Side-chain changes in a nanobody against Pam3 plug gp18

The site poses a mixed chemical problem: a binder must cover hydrophobic side chains while accommodating acidic groups and exposed loop backbone nearby. The target is a cyanophage baseplate Pam3 plug gp18 domain-containing protein from Enterobacteriaceae, possibly just one domain of it. All structures and binding effects here come from computation rather than measurement.

Target sequence: MIVIPLNSEPNQSLTITLDSVEHSLTIKEAGGSMVMTIVRDGKTIISNTRLLSGTLIVPYTYLEAGNFIFLTDDEEMPYYTKFDRQVLLYVSAAELEQYR

Starting nanobody: QVQLVESGGGVVQPGRSLRLSCAASGFTISTNATGWYRQAPGKQRELVASIDAGSGTTYYADSVKGRFTISRDNSKNTMYLQMNSLKPEDTAVYYCAKLEIYETGRVRLVWGQGTQVTVSS

Folding the sequences together gives this model.
Amino acid sequence: MIVIPLNSEPNQSLTITLDSVEHSLTIKEAGGSMVMTIVRDGKTIISNTRLLSGTLIVPYTYLEAGNFIFLTDDEEMPYYTKFDRQVLLYVSAAELEQYR
Amino acid sequence: QVQLVESGGGVVQPGRSLRLSCAASGFTISTNATGWYRQAPGKQRELVASIDAGSGTTYYADSVKGRFTISRDNSKNTMYLQMNSLKPEDTAVYYCAKLEIYETGRVRLVWGQGTQVTVSS
Repeated sequence: MIVIPLNSEPNQSLTITLDSVEHSLTIKEAGGSMVMTIVRDGKTIISNTRLLSGTLIVPYTYLEAGNFIFLTDDEEMPYYTKFDRQVLLYVSAAELEQYR
Repeated sequence: QVQLVESGGGVVQPGRSLRLSCAASGFTISTNATGWYRQAPGKQRELVASIDAGSGTTYYADSVKGRFTISRDNSKNTMYLQMNSLKPEDTAVYYCAKLEIYETGRVRLVWGQGTQVTVSS
């Protein structure tokens, strides 16, 4: 599993190569919560999807590739002012295979 | 039953080295999302190092990069953390952890009991 570095900013975008595939990640504040957009290999996988703690961010049926997980303490909501201690993880397809 | 058992902690002087071990049972360490975490007094638990099962790509927190090395021995189903050039700020309880995904879609870390590392002169 790999940590995705985030700034403590209400809106941010980054491009990162994961499993040899380019990803574009956008994380924005919306109405007191955070939303995420993922573009994988030029294709939008999710758009403005509300981030929750402790769940797979991309729907389970798409686990042919890696997935993202946001972890927080005590199941607190993901929020940009806390990104210095909250963790966005990428879990590779190989690592996810153990859960099929 | 998934279990992780840490060992190798102790009290050492600054600049010294320690090697932590995480013996895994109930799962194969080389094919699972695993890593090392630490919790310093008065602080929240933080991810220190991890190794990707697929690519073998490693992650290190900036505070330990260049000093710590994560590795595994698949024949012993064991993960290691080699900690070099230890500093007082490395003083913490060190945990190994495995990612667990439940049928409900919930994601949790399964923790070991932890091993204390104390760096002081």

Numbering is sequential along each chain, not by an antibody scheme. Residues belong to the binder unless marked as the target's. Each trial alters the incumbent, the best design so far.

1. The changes are p.Ile101Leu and p.Arg106Ser, in CDR3. Ile101 rests against target Leu56 and Tyr99, and Arg106 forms a salt bridge with target Glu75. Predicted binding shows a large loss relative to the incumbent. The variant has no reliable pose and is dropped. The missing charge, the altered branching or both may be responsible.

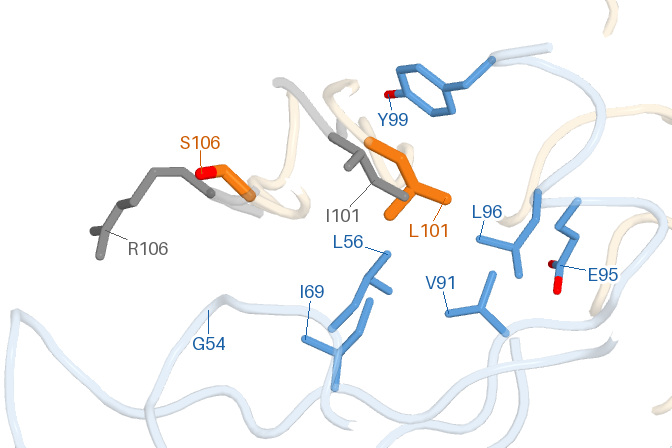
The p.Ile101Leu and p.Arg106Ser changes, with old side chains gray, new ones orange and target residues, including Leu56 and Tyr99, blue. Throughout, dashed lines are the polar contacts of just the one model drawn; the text follows the consensus of the predictions, so the two can differ.

2. The change p.Thr57Arg replaces a CDR2 residue that only grazes target Ile2. The modelled interaction benefits, and this variant becomes the incumbent. Arg57 packs against target Ile2, while Leu99 loses its packing with target Val91. Arginine's long aliphatic stem probably covers surface that threonine hardly reaches.

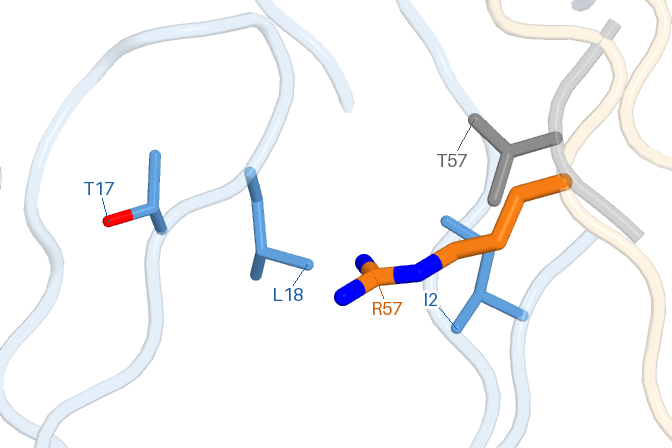
The p.Thr57Arg change beside target Ile2, Thr17 and Leu18.

3. This trial combines p.Asn32Thr in CDR1 with p.Ile101Trp and p.Gly105Arg in CDR3. Asn32 hydrogen-bonds to target Gln98, Ile101 meets target Leu56 and Tyr99, and Gly105 pairs backbone to backbone with target Leu56. Expected affinity is severely compromised, and the incumbent stays. No dependable pose emerges; two much larger side chains may crowd CDR3 off the target.

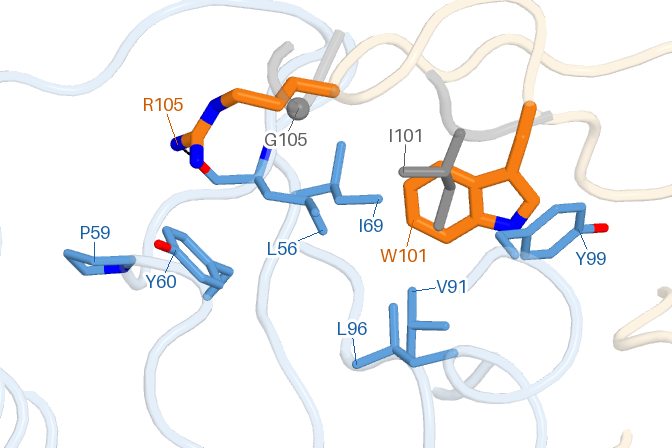
The p.Ile101Trp and p.Gly105Arg changes near target Leu56, Tyr60 and Tyr99.

4. The changes are p.Asp52Tyr, p.Ile101Met and p.Val107Ser. Asp52 in CDR2 hydrogen-bonds to the target's Met1 backbone and Ser92. In CDR3, Ile101 and Val107 both touch target Leu56, and Val107 also meets target Gly54, Thr55 and Ile69. In computed binding, the advantage goes to the incumbent by far. The variant cannot be placed confidently, perhaps because it gives up both hydrogen bonds and hydrophobic packing.

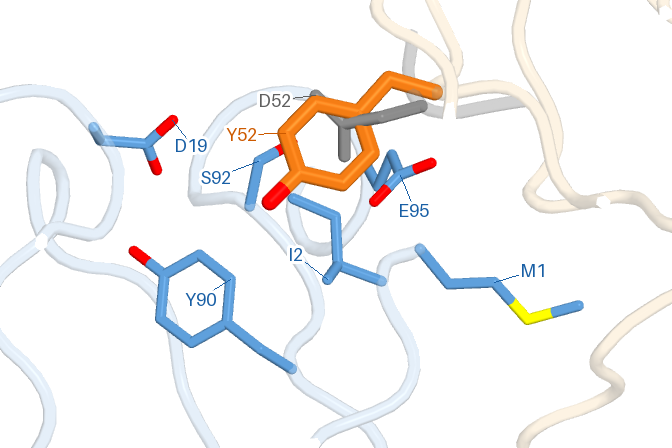
The p.Asp52Tyr change among target Met1, Ile2, Ser92 and Glu95.

5. Here p.Thr31Tyr in CDR1 joins p.Ser50Ile and p.Asp52Tyr in CDR2. Thr31 skims the target helix at Ala94, Glu95 and Gln98, while Ser50 and Asp52 hydrogen-bond to the target's Met1 backbone. The set sharply lowers predicted binding and is discarded. The pose is uncertain. Removing Asp52 could ease repulsion from target Glu95, but any such relief seems outweighed in both sets containing Tyr52.

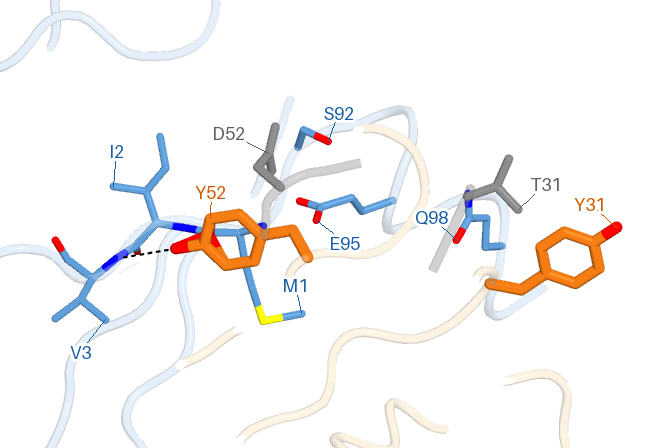
The p.Asp52Tyr and p.Thr31Tyr changes with target Met1, Ser92, Glu95 and Gln98.

6. The changes p.Gly35Ser, p.Ser50Arg and p.Leu99Ile, one per CDR, surround target Met1. Gly35 brushes it, while Ser50 and Leu99 pack against it. Modelled binding shows a heavy loss, so the incumbent stands. No trustworthy pose results; the space around this methionine may not admit an arginine or a differently branched neighbour.

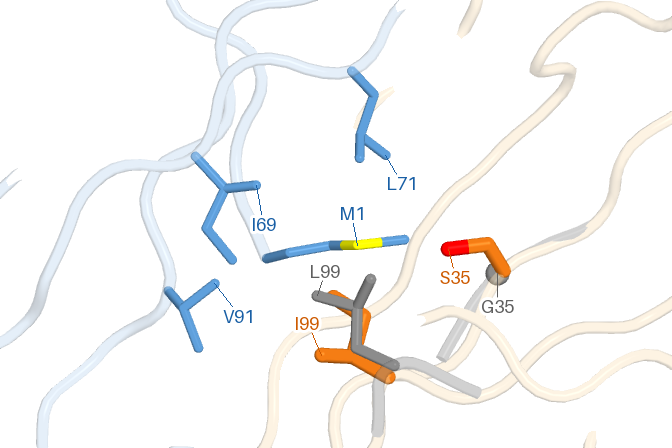
The p.Leu99Ile and p.Gly35Ser changes, overlaid on the earlier pose, with target Met1, Ile69, Leu71 and Val91.

7. This trial makes p.Thr31Leu, p.Gly35Arg and p.Tyr59Ala. Thr31 and Gly35 lightly touch the target's helix and Met1, respectively, and Tyr59 in CDR2 lies against target Val3. The predicted interaction suffers badly, and nothing is kept. Without a reliable pose, crowding at position 35 and lost aromatic packing are only plausible causes.

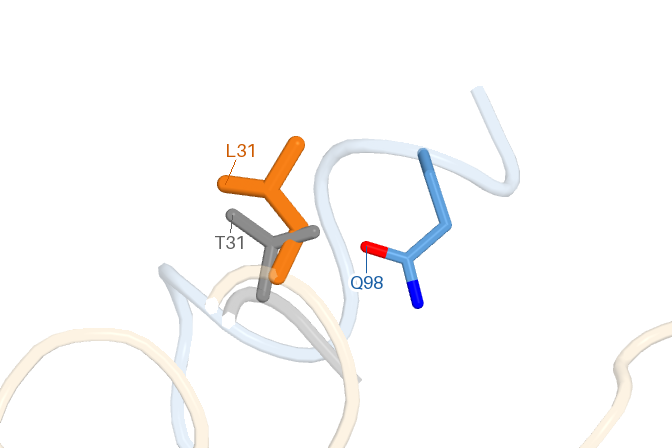
The p.Thr31Leu change, overlaid on the earlier pose, beside target Gln98.

8. The changes are p.Arg57Ser and p.Arg108Pro. Arg57 covers target Ile2, and Arg108 in CDR3 now only grazes target Glu75. Computed affinity is greatly compromised, and the incumbent remains. The pose is unresolved. Serine probably surrenders the packing gained in trial 2, and proline may distort the backbone next to Val107.

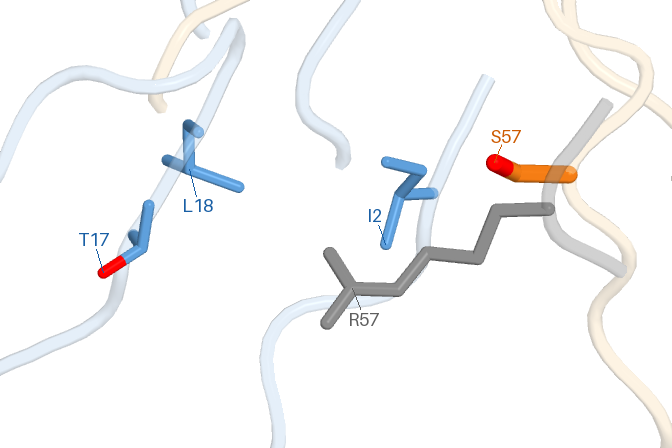
The p.Arg57Ser change, overlaid on the earlier pose, with target Ile2, Thr17 and Leu18.

9. This trial pairs p.Asn32Lys with p.Ile101Leu. Asn32 hydrogen-bonds to target Gln98, and Ile101 sits against target Leu56 and Tyr99. In predicted binding, the incumbent keeps a wide advantage. No confident placement is found. Leu101 also appears in trial 1, suggesting that shape matters here beyond hydrophobicity, though neither trial isolates it.

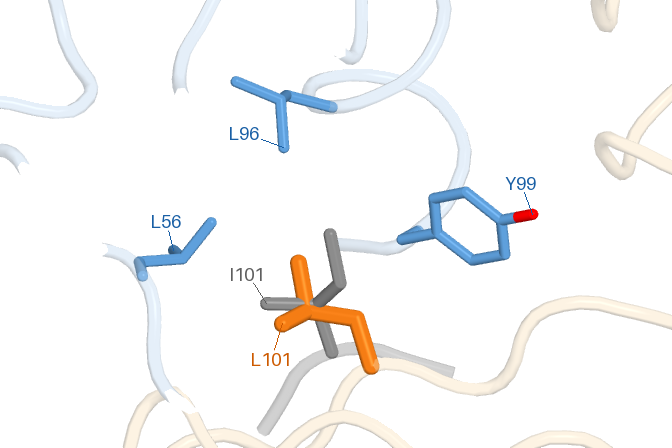
The p.Ile101Leu change with target Leu56, Leu96 and Tyr99.

10. The changes are p.Thr31Tyr, p.Arg106Asn and p.Leu109Trp. Thr31 skims the target helix, Arg106 pairs with target Glu75, and Leu109 in CDR3 brushes target Leu71. The combination steeply lowers expected binding and is set aside. Its pose is indeterminate. As in trial 1, losing the salt bridge may matter, but so may the two added aromatics.

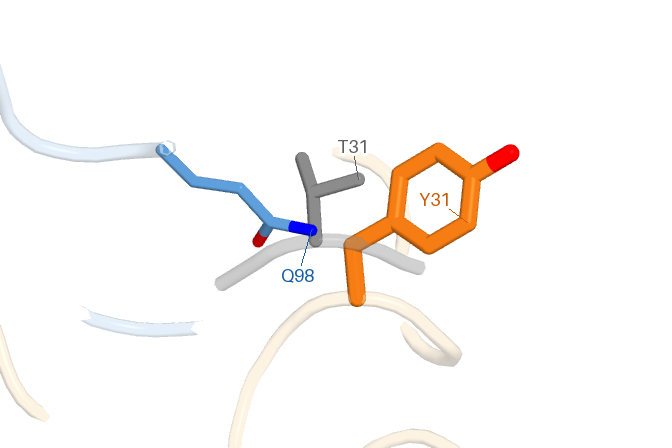
The p.Thr31Tyr change beside target Gln98.

11. This trial combines p.Ile51Val, p.Arg57Phe and p.Gly105Ile. Ile51 in CDR2 lightly touches target Met1 and Glu95, Arg57 meets target Ile2, and Gly105 shares a backbone hydrogen bond with target Leu56. The computed result is a large loss of binding, and the incumbent holds. No clear pose emerges. Position 105 may need glycine's flexibility, which would also fit trial 3.

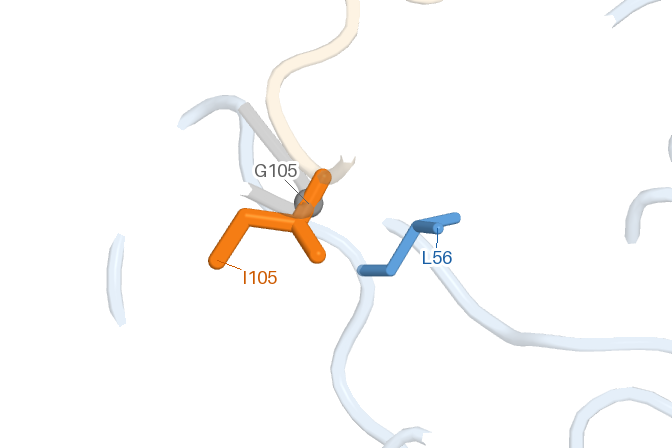
The p.Gly105Ile change beside target Leu56.

12. The changes are p.Ala33Phe and p.Leu109Asn. Ala33 in CDR1 packs against target Met1 and Glu95, while Leu109 grazes target Leu71. The predicted interaction benefits, and both are carried forward. The pose shifts: Phe33 meets target Met1 and Leu89, while Asn109 stays marginal. Framework Gln44 gains packing with target Glu76 but loses its hydrogen bond to target Asp73, which Arg45 now engages. Ser50 loses its hold on target Met1. The ring's added surface may help, but its effect is not isolated.

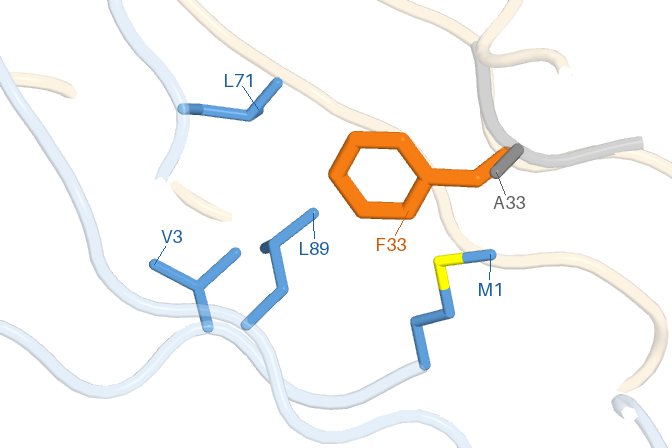
The p.Ala33Phe change, with the old binder overlaid on the new pose, near target Met1 and Leu89.

13. This trial makes p.Tyr59Phe, p.Leu99Arg and p.Glu103Asn. Tyr59 now covers target Val3 and Val87, Leu99 meets target Met1, and Glu103 in CDR3 has no lasting contact. Modelled affinity is severely compromised, so the incumbent stays. The variant lacks a reliable pose; placing arginine's charge in hydrophobic surroundings is a likely cost.

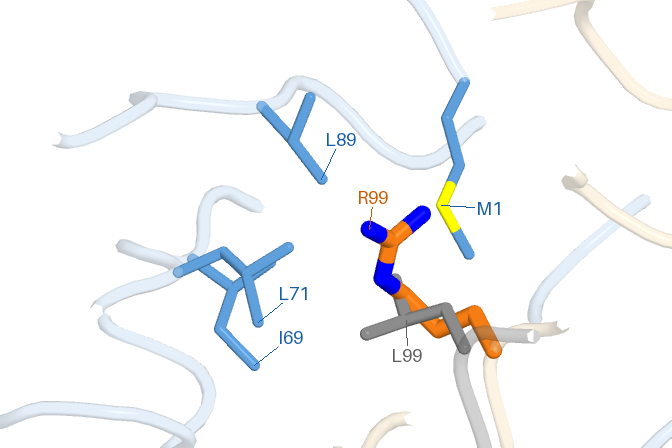
The p.Leu99Arg change among target Met1, Ile69, Leu71 and Leu89.

14. The changes are p.Phe33Ala, p.Arg108Lys and p.Asn109Lys. Phe33 lies against target Met1 and Leu89, Arg108 has no persistent contact, and Asn109 brushes target Leu71. In predicted binding, the advantage goes to the variant, the new incumbent. The pose shifts again. Ala33 meets target Met1 and Glu95, Lys109 packs against target Leu71, and Lys108 finds no steady partner. Thr31 and Asn32 gain hydrogen bonds to target Gln98 and Ser50 returns to target Met1, while some framework contacts disappear. Since both adding and removing Phe33 accompany gains, its value probably depends on the pose and the other changes.

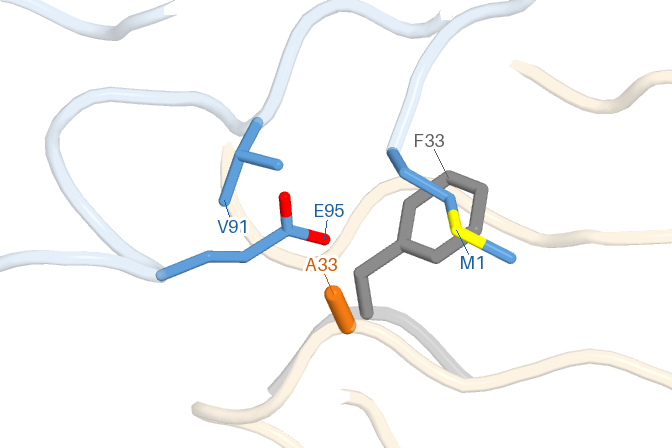
The p.Phe33Ala change, with the old binder overlaid on the new pose, near target Met1, Val91 and Glu95.

15. This trial pairs p.Tyr59Trp with p.Lys98Arg. Tyr59 rests on target Val3, and Lys98 in CDR3 hydrogen-bonds to target Tyr99. The pair greatly lowers computed binding and is dropped. No secure pose is available. Both changes preserve chemical class, so size or geometry may be the difficulty.

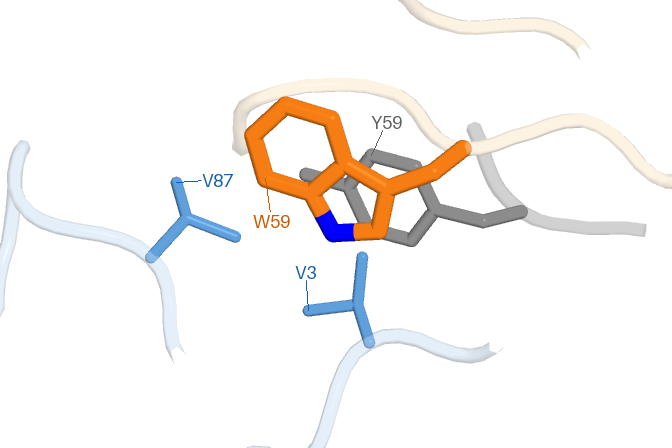
The p.Tyr59Trp change with target Val3 and Val87.

16. The changes are p.Ser55Phe, p.Ile101Val and p.Val107Ser. Ser55 in CDR2 grazes target Ile2, Ile101 covers target Leu56 and Tyr99, and Val107 covers target Leu56 and Ile69. The predicted interaction suffers heavily, and the incumbent remains. The pose is uncertain, but trimming Ile101 and making position 107 polar plausibly leave this hydrophobic patch poorly covered.

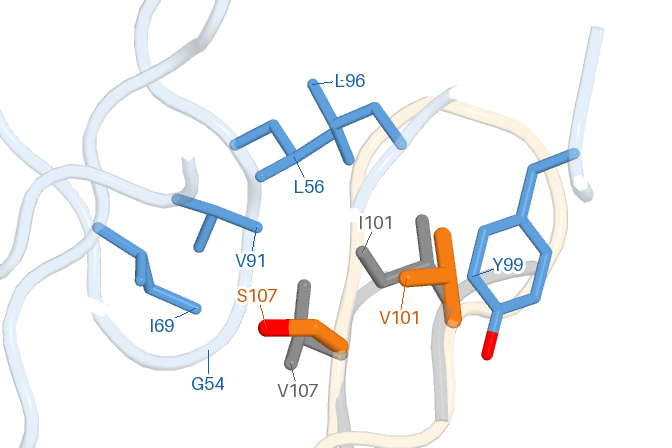
The p.Ile101Val and p.Val107Ser changes, overlaid on the earlier pose, with target Leu56, Ile69 and Tyr99.

The best design overall comes from trial 14. It differs from the start by p.Thr57Arg, p.Arg108Lys and p.Leu109Lys, has a confidently modelled interface and is predicted to bind far better.

Final nanobody: QVQLVESGGGVVQPGRSLRLSCAASGFTISTNATGWYRQAPGKQRELVASIDAGSGRTYYADSVKGRFTISRDNSKNTMYLQMNSLKPEDTAVYYCAKLEIYETGRVKKVWGQGTQVTVSS

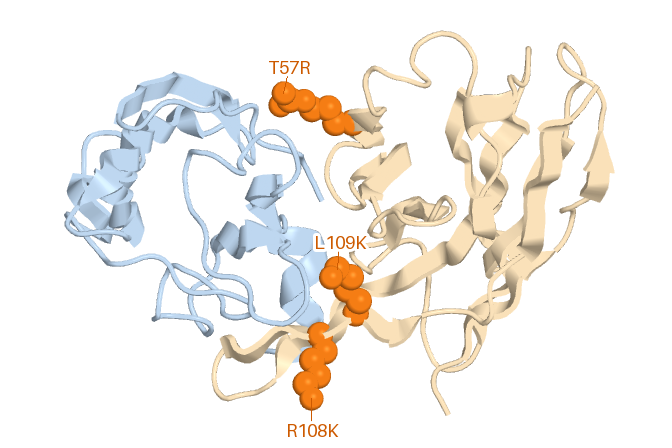
The final complex, with the target pale blue, the binder pale orange and side chains that differ from the start as orange spheres.

The predictions favor a CDR3 that covers target Leu56, Ile69 and Tyr99 with the branched hydrophobics Ile101 and Val107. Backbone hydrogen bonds from Gly105 and Val107 hold this loop, Arg106 pairs with target Glu75, and Lys98 bonds to target Tyr99. Around target Met1, they favor small Ala33 and Ser50, nonpolar Leu99 and hydrogen-bonding Asp52. Aromatic Tyr59 covers target Val3, while polar Asn32 and Gln44 engage target Gln98 and Asp73.

Long, flexible side chains appear useful where contact starts out slight. Arg57, the only change tested alone, reaches target Ile2 and, in the final model, the backbone of target Thr17, while Lys109 reaches target Leu71. The predictions disfavor sets that reshape Ile101, replace Gly105, remove the Arg106 charge, make position 107 polar or crowd target Met1 with arginine, although each of these cautions rests on combined changes.